The surface that this nanobody covers on an EthD domain-containing protein from Actinomycetes is built from helices, strands and a loop. It combines a cluster of aliphatic side chains with charged and polar helical residues.

Target sequence: MHDLYVLYNQPQDRESFDRHYTSKHIPLVRQLPLLQDFTWGKVAADAPDAHYLVARLTYASKADADNSLASVAGRASVQDLENFAQAGATVLNVPRERQE

Starting nanobody sequence: EVQLVESGGGLVQPGGSLRLSCAASGFSFAEPASIGWVRRAPGKGEELVAYIAPLFSTTDYADSVKGRFTISADISKNTAYLQMNSLRVEDTAVYYCAKLRGRDIGSATHWGQGTLVTVSS

Backbone model:
């Protein structure tokens, strides 16, 4: 399993971020090929350096994640960040470990 | 102020290689942005040859350069690169780094000064 985490920075306008994420961005993400699971949540801590929202996208492998992002739907999802995530984000690629 | 500074152009023989660099300032590659390499040959229009969204390392290429050119980015250095291999005479052009709001030249908001690549024997 391979997780792609997107850690969004605090936006200047939280209401605008939330509206676009829910109404526009999430529908685009749901069209991603090879995606096995998609969850997101607002960060509970309100520290100055805290991220605002964390999304997790789960794939069977790194190759599947790469192929998903290279698709028409993947390119649309990545490009849509420019519409709401102007404050920036961090993207982490995590090969998931599990207890044996 | 957004600035893009290209380097690495020069004279090379057909079949040779060059690596172009685009050092960005005034914005961060950790912000959602797109970077493109656009070339303009004498008597020809502009062609977007390579594209990258640095956050996700997603790339695209013009058909004319696929398999020969590779775009990359180093977020920590705020720099994009264009590795050009198997160069041909028709690759001779001024190469510009551009900050894009999308995936086409019409979405460019800022341009570098350009760097000349000459491919000739």
């Amino acid at each position: 399993m391979h997780d792609l985490y997107v850690l969004y920075n605090q936006p200047q306008d939280r209401e605008s971020f939330d509206r676009h994420y829910t109404s526009k961005h999430i529908p685009l993400v749901r069209q991603l090929p090879l995606l096995q699971d998609f969850t997101w949540g607002k960060v509970a801590a309100d520290a100055p350096d805290a991220h605002y929202l964390v999304a997790r996208l789960t794939y069977a492998s790194k190759a599947d994640a790469d192929n998903s992002l290279a698709s028409v739907a993947g390119r649309a999802s990545v490009q849509d960040l420019e519409n709401f995530a102007q404050a920036g984000a961090t993207v982490l690629n995590v090969p998931r470990e599990r207890q044996e | 102020e957004v600035q893009l500074v290209e380097s690495g152009g020069g004279l090379v023989q057909p079949g040779g290689s060059l690596r172009l660099s685009c050092a960005a300032s005034g914005f961060s590659f950790a912000e959602p942005a797109s970077i493109g390499w656009v070339r303009r040959a004498p008597g020809k229009g502009e062609e977007l040859v390579a594209y990258i969204a640095p956050l996700f390392s997603t790339t695209d290429y013009a058909d004319s350069v696929k398999g020969r050119f590779t775009i990359s980015a180093d977020i920590s250095k705020n720099t994009a690169y264009l590795q050009m291999n198997s160069l041909r005479v028709e690759d001779t052009a001024v190469y510009y780094c551009a900050k894009l709001r999308g995936r086409d030249i019409g979405s460019a908001t800022h341009w570098g000064q350009g760097t000349l690549v000459t491919v000739s024997s």

Residues are numbered sequentially along each chain, not by an antibody scheme. All structures are computed, and each mutant is judged by how a prediction model scores its interface, with no laboratory measurement. Every comparison is with the current lead, initially the starting design.

Phe56→Leu, in the binder's CDR2, ranks far worse. Phe56 lies against target Val6, Leu69, Val78, Leu81 and Val91, whereas the mutant cannot be placed with confidence. Leucine keeps the hydrophobic character but probably fills this broad patch less well than a flat ring.

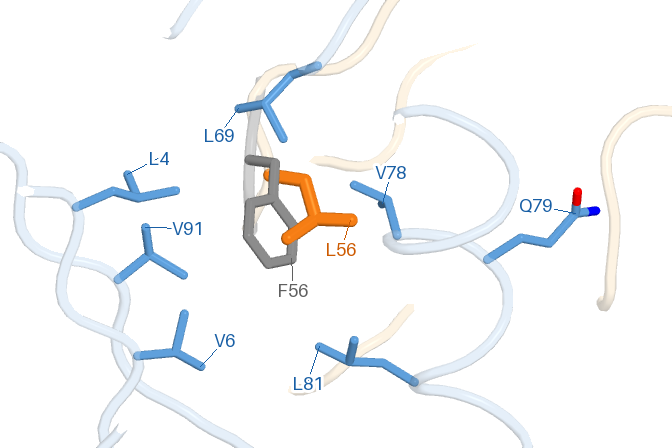
Phe56→Leu laid onto the earlier pose, with the old side chain gray, the new one orange, and target residues including Val6, Leu69, Val78 and Leu81 blue. Here and below, any dashes link polar atoms that lie close in one sampled model; the discussion ignores those that don't recur across predictions.

Leu55→Val/Leu100→Phe is predicted to be severely damaging. In the lead, CDR2 Leu55 rests on target Ala89 and CDR3 Leu100 only grazes target Glu82; the mutant yields no reliable complex. Valine may fall short of Ala89, or phenylalanine may crowd its surroundings, but the effects cannot be separated.

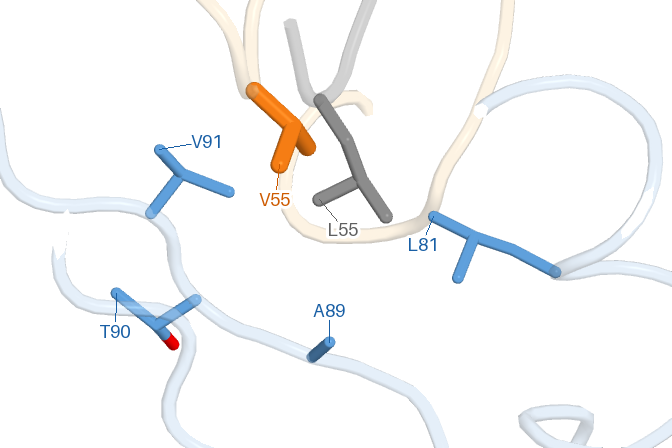
Leu55→Val beside target Leu81, Ala89, Thr90 and Val91.

Glu31→Thr, in CDR1, ranks better and is carried forward. The glutamate merely brushes target Gln86 and Gly88, while threonine settles against Gly88, although binder Pro32 loses its contact with Gln86. A compact, branched side chain plausibly fits this target loop more closely than a long, charged one.

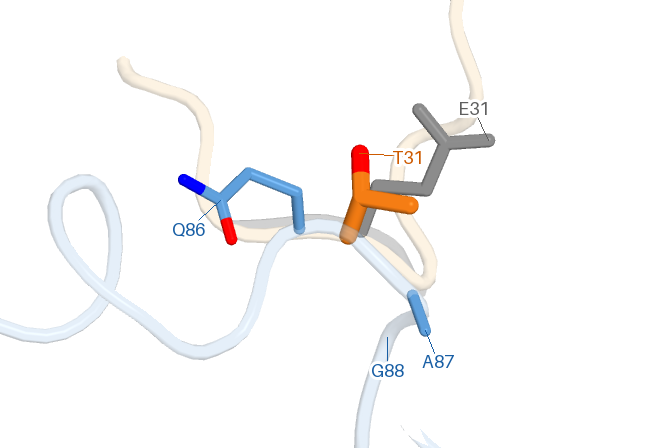
Glu31→Thr with target Gln86, Ala87 and Gly88.

Phe56→Trp is far inferior by the score. The lead's phenyl ring occupies the aliphatic patch, now including target Leu4, but tryptophan leaves the binding mode uncertain. Together with the leucine result, this suggests a site selective for size and shape.

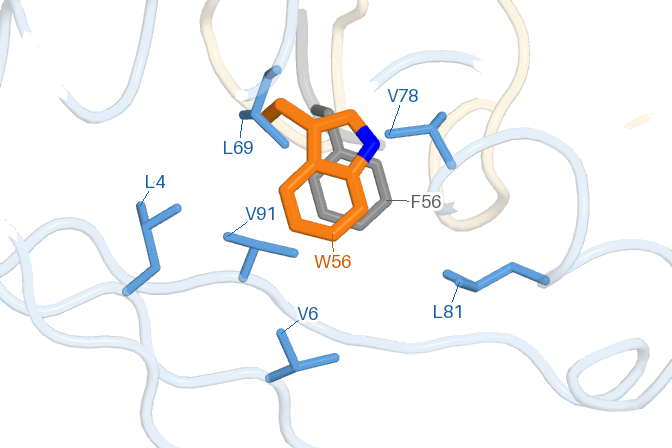
Phe56→Trp among target Leu4, Val6, Leu69, Val78, Leu81 and Val91.

Thr31→Asn ranks much worse. Threonine contacts target Gly88, and no dependable arrangement emerges with asparagine. Loss of the threonine methyl group may matter in this background, though the contacts do not explain so large a drop.

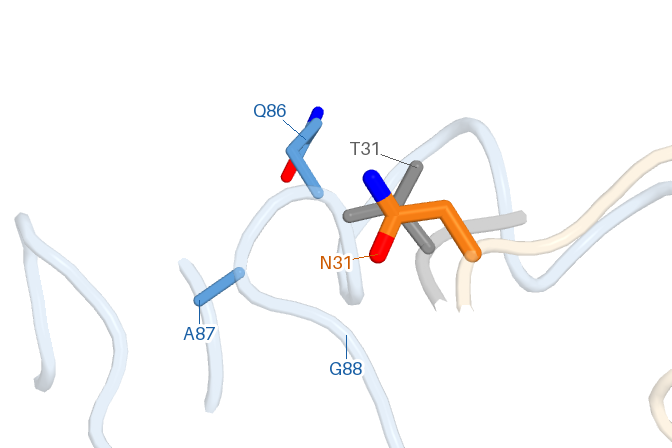
Thr31→Asn next to target Gln86, Ala87 and Gly88.

Ala30→Pro, in CDR1, is predicted to be highly damaging. Ala30 makes a main-chain hydrogen bond with the backbone of target Ala89, a strand residue, and the mutant is not confidently docked. Proline lacks an amide hydrogen and restricts backbone geometry, either of which could disrupt this pairing.

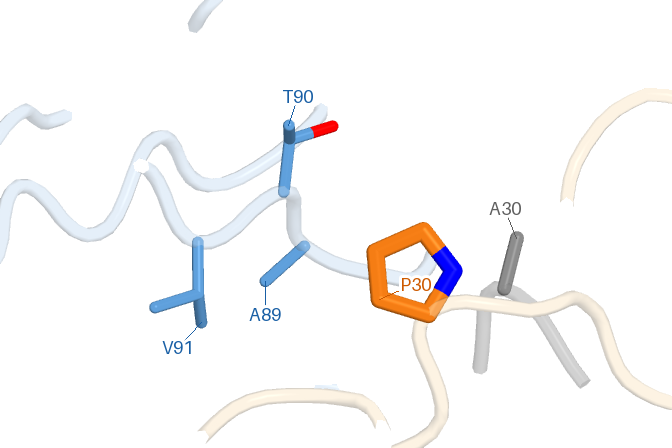
Ala30→Pro alongside target Ala89, Thr90 and Val91.

With Arg101→Phe, in CDR3, the design ranks far worse. The lead's Arg101 uses its backbone to hydrogen-bond with target Gln79; the mutant has no trustworthy placement. Phenylalanine could in principle keep that bond, so the cause may be an altered loop shape or a nonpolar ring in polar surroundings.

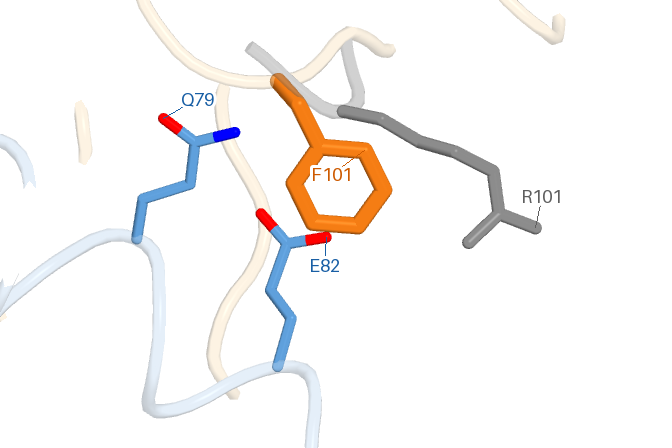
Arg101→Phe laid onto the earlier pose, with target Gln79 and Glu82.

Leu55→Met is markedly inferior by the score. Leucine sits against target Ala89, whereas methionine gives no well-defined complex. The two are similar in size and hydrophobicity, so leucine's particular branched shape appears to matter.

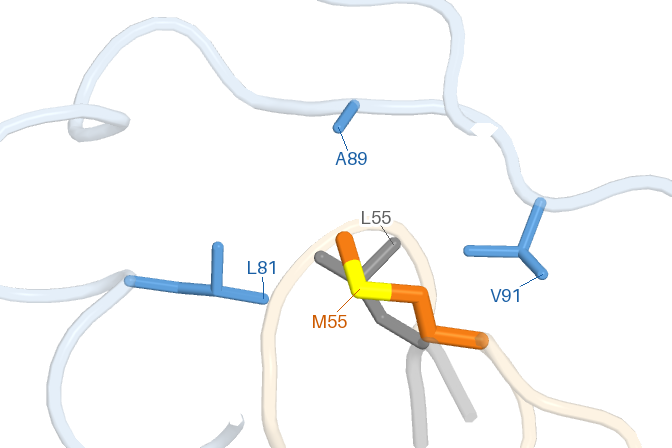
Leu55→Met near target Leu81, Ala89 and Val91.

Thr58→Leu, in CDR2, is predicted to be advantageous and joins Thr31 in the current lead. Threonine reaches only target Leu69, while leucine also meets Ala70, Arg75 and Val78. The longer nonpolar side chain probably extends the buried surface across the helical part of the site.

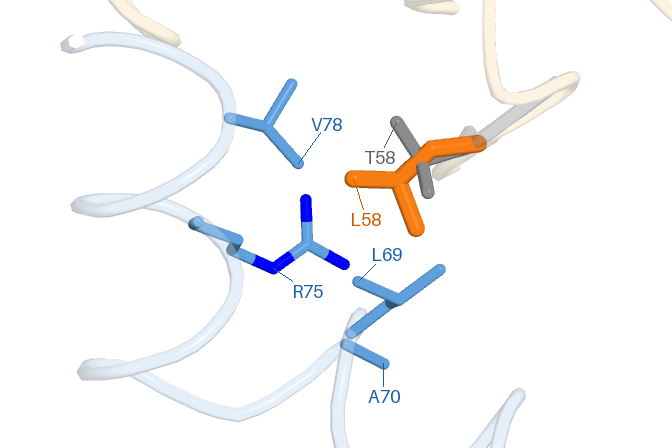
Thr58→Leu with target Leu69, Ala70, Arg75 and Val78.

Ala53→His, also in CDR2, ranks better and is retained. Alanine scarcely reaches target Val78, but the histidine ring lies against it. Filling this space seems to outweigh the accompanying loss of contact between binder Leu58 and target Ala70.

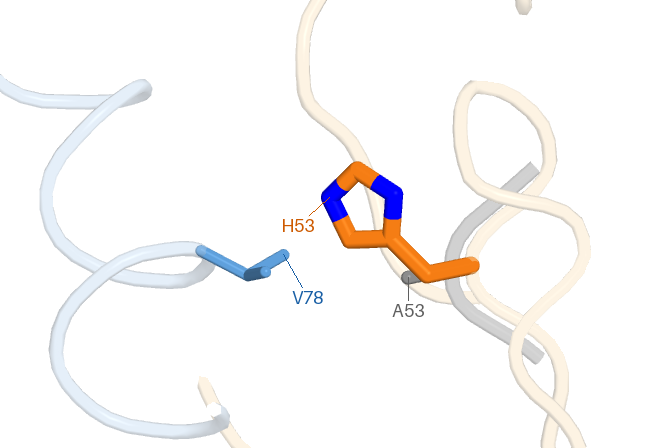
Ala53→His beside target Val78.

Thr31→Asn/Arg103→Glu is predicted to be tolerated, ranking about level with the current lead, which stays unchanged. Binder position 31 trades its packing against target Gly88 for a hydrogen bond to the Gln86 backbone. In CDR3, Arg103 lies against the like-charged target Arg75, and glutamate turns this into a salt bridge. Elsewhere, binder Ser34 replaces Arg101 as a hydrogen-bond partner of target Gln79, and binder Phe56 and Leu58 regain target Leu69 and Ala70, respectively. The favorable charge pair may offset a cost of Asn31, or the remodelled CDR2 may make the design more forgiving of it.

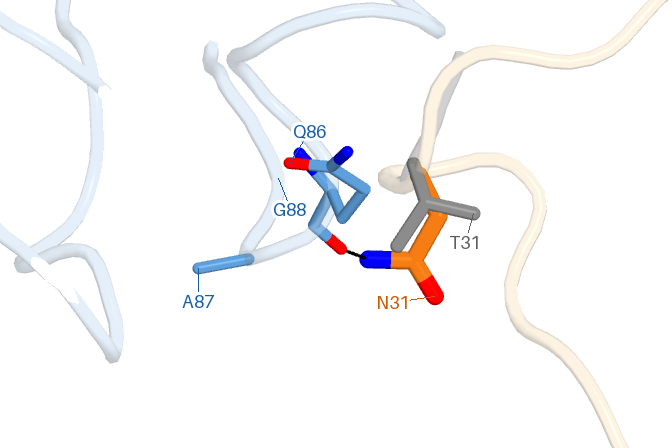
Thr31→Asn in the double mutant, with target Gln86, Ala87 and Gly88.

Tyr51→His, in CDR2, is superior by the score and enters the lead. Neither residue touches the target consistently, but binder Phe56 gains contact with target Leu69, and binder Leu58 with Ala70 and Arg75. The effect is presumably indirect, with the smaller ring letting CDR2 settle closer.

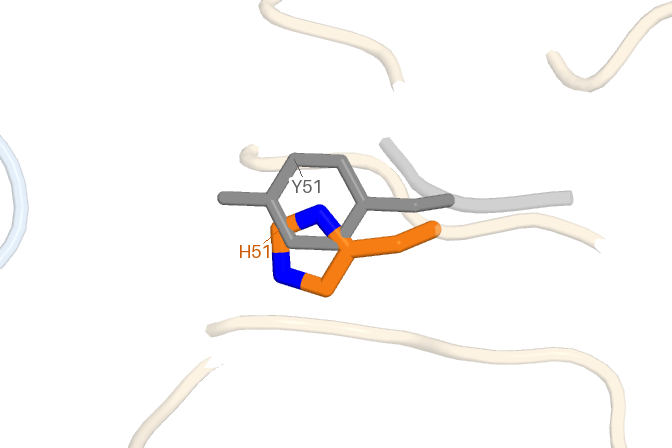
Tyr51→His, with no target residue near enough to be drawn.

Leu58→Tyr ranks far worse. Leucine spans target Leu69, Ala70, Arg75 and Val78, of which tyrosine keeps only Ala70. Binder Phe56 also loses target Val6, and the backbone of binder Thr59 loses a hydrogen bond to Arg75. The rigid phenol is probably too bulky here and displaces its neighbors.

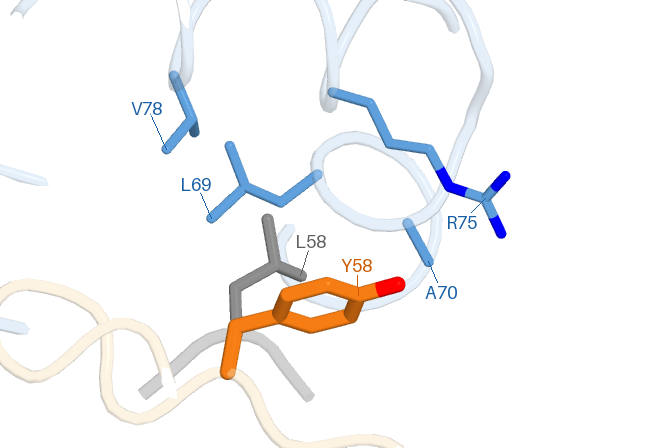
Leu58→Tyr with target Leu69, Ala70, Arg75 and Val78.

Pro32→Phe, in CDR1, is predicted to be strongly damaging. Proline nestles against target Leu81, Glu82 and Ala85, while phenylalanine makes no persistent contact despite its size. The small proline ring likely both fits this spot and holds the loop in shape.

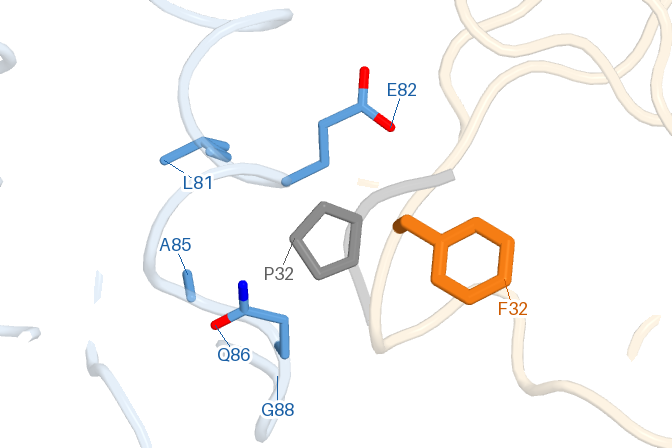
Pro32→Phe near target Leu81, Glu82, Ala85, Gln86 and Gly88.

Phe56→Lys ranks far below the current lead. The ring's contacts across the aliphatic patch give way to a complex that cannot be modelled reliably. Lysine lacks the shape of phenylalanine and would probably pay a further penalty for burying its charge.

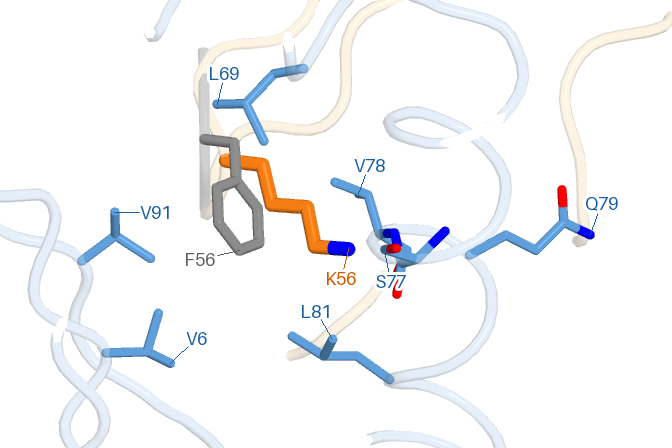
Phe56→Lys laid onto the earlier pose, with target residues including Val6, Leu69, Val78, Leu81 and Val91.

Ala30→Arg/Arg103→Gly ranks better and becomes the current lead. Arg30 preserves the main-chain hydrogen bond to target Ala89, and Gly103 makes no lasting contact, ending the close approach of a positive charge to target Arg75. Binder Thr31 loses its contact with target Gly88, and binder Arg101 its backbone bond to Gln79. Relief of repulsion is a plausible explanation, but neither substitution is tested alone.

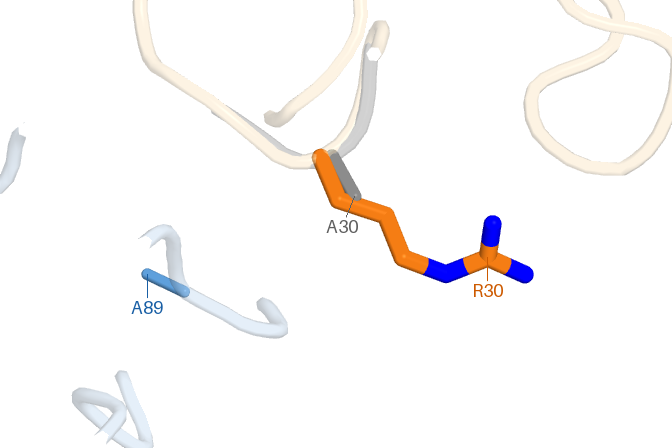
Ala30→Arg next to target Ala89.

Gly102→Tyr, in CDR3, is greatly inferior by the score. Glycine only skims target Gln79, whereas tyrosine bonds to it through the backbone and leans on Arg75 and Val78. However, binder Leu58 loses target Ala70 and Arg75, and binder Thr59 loses its backbone bond to Arg75. The new ring apparently competes with CDR2 for the same helical surface.

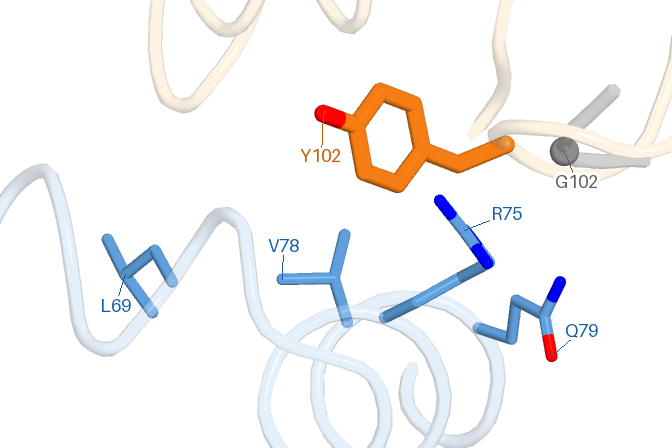
Gly102→Tyr with target Leu69, Arg75, Val78 and Gln79.

The best design of the series carries Ala30→Arg/Glu31→Thr/Tyr51→His/Ala53→His/Thr58→Leu/Arg103→Gly. It ranks far better than the start, and its interface is predicted with confidence.

Final nanobody sequence: EVQLVESGGGLVQPGGSLRLSCAASGFSFRTPASIGWVRRAPGKGEELVAHIHPLFSLTDYADSVKGRFTISADISKNTAYLQMNSLRVEDTAVYYCAKLRGGDIGSATHWGQGTLVTVSS

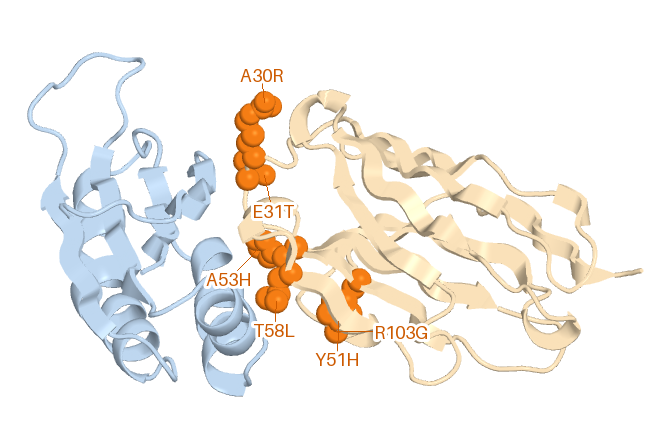
The final complex, with the target pale blue, the binder pale orange, and side chains that differ from the start as orange spheres.

The predictions favor a binder whose CDR2 closely matches the target's aliphatic patch. They call for phenylalanine at binder position 56, against target Leu4, Val6, Leu69, Val78, Leu81 and Val91, supported by Leu55 on target Ala89, Leu58 across the helical surface and His53 on target Val78. Histidine is preferred to tyrosine at position 51, outside the direct contacts. In CDR1, they favor Pro32 and a residue at position 30 whose backbone can pair with target Ala89; threonine is the preferred residue at 31, although its contact does not persist. Around this core in the final model, the binder's Thr59 backbone and Asp60 engage target Arg75, while binder Arg101 lies against target Gln79 and forms a salt bridge with Glu82.

The predictions disfavor smaller, larger or charged replacements at binder position 56, methionine at 55, proline at 30, and bulky aromatic residues at 32, 58, 101 and 102, even where these add contacts of their own. A positive charge facing target Arg75 is probably also best avoided, although that inference rests only on double mutants.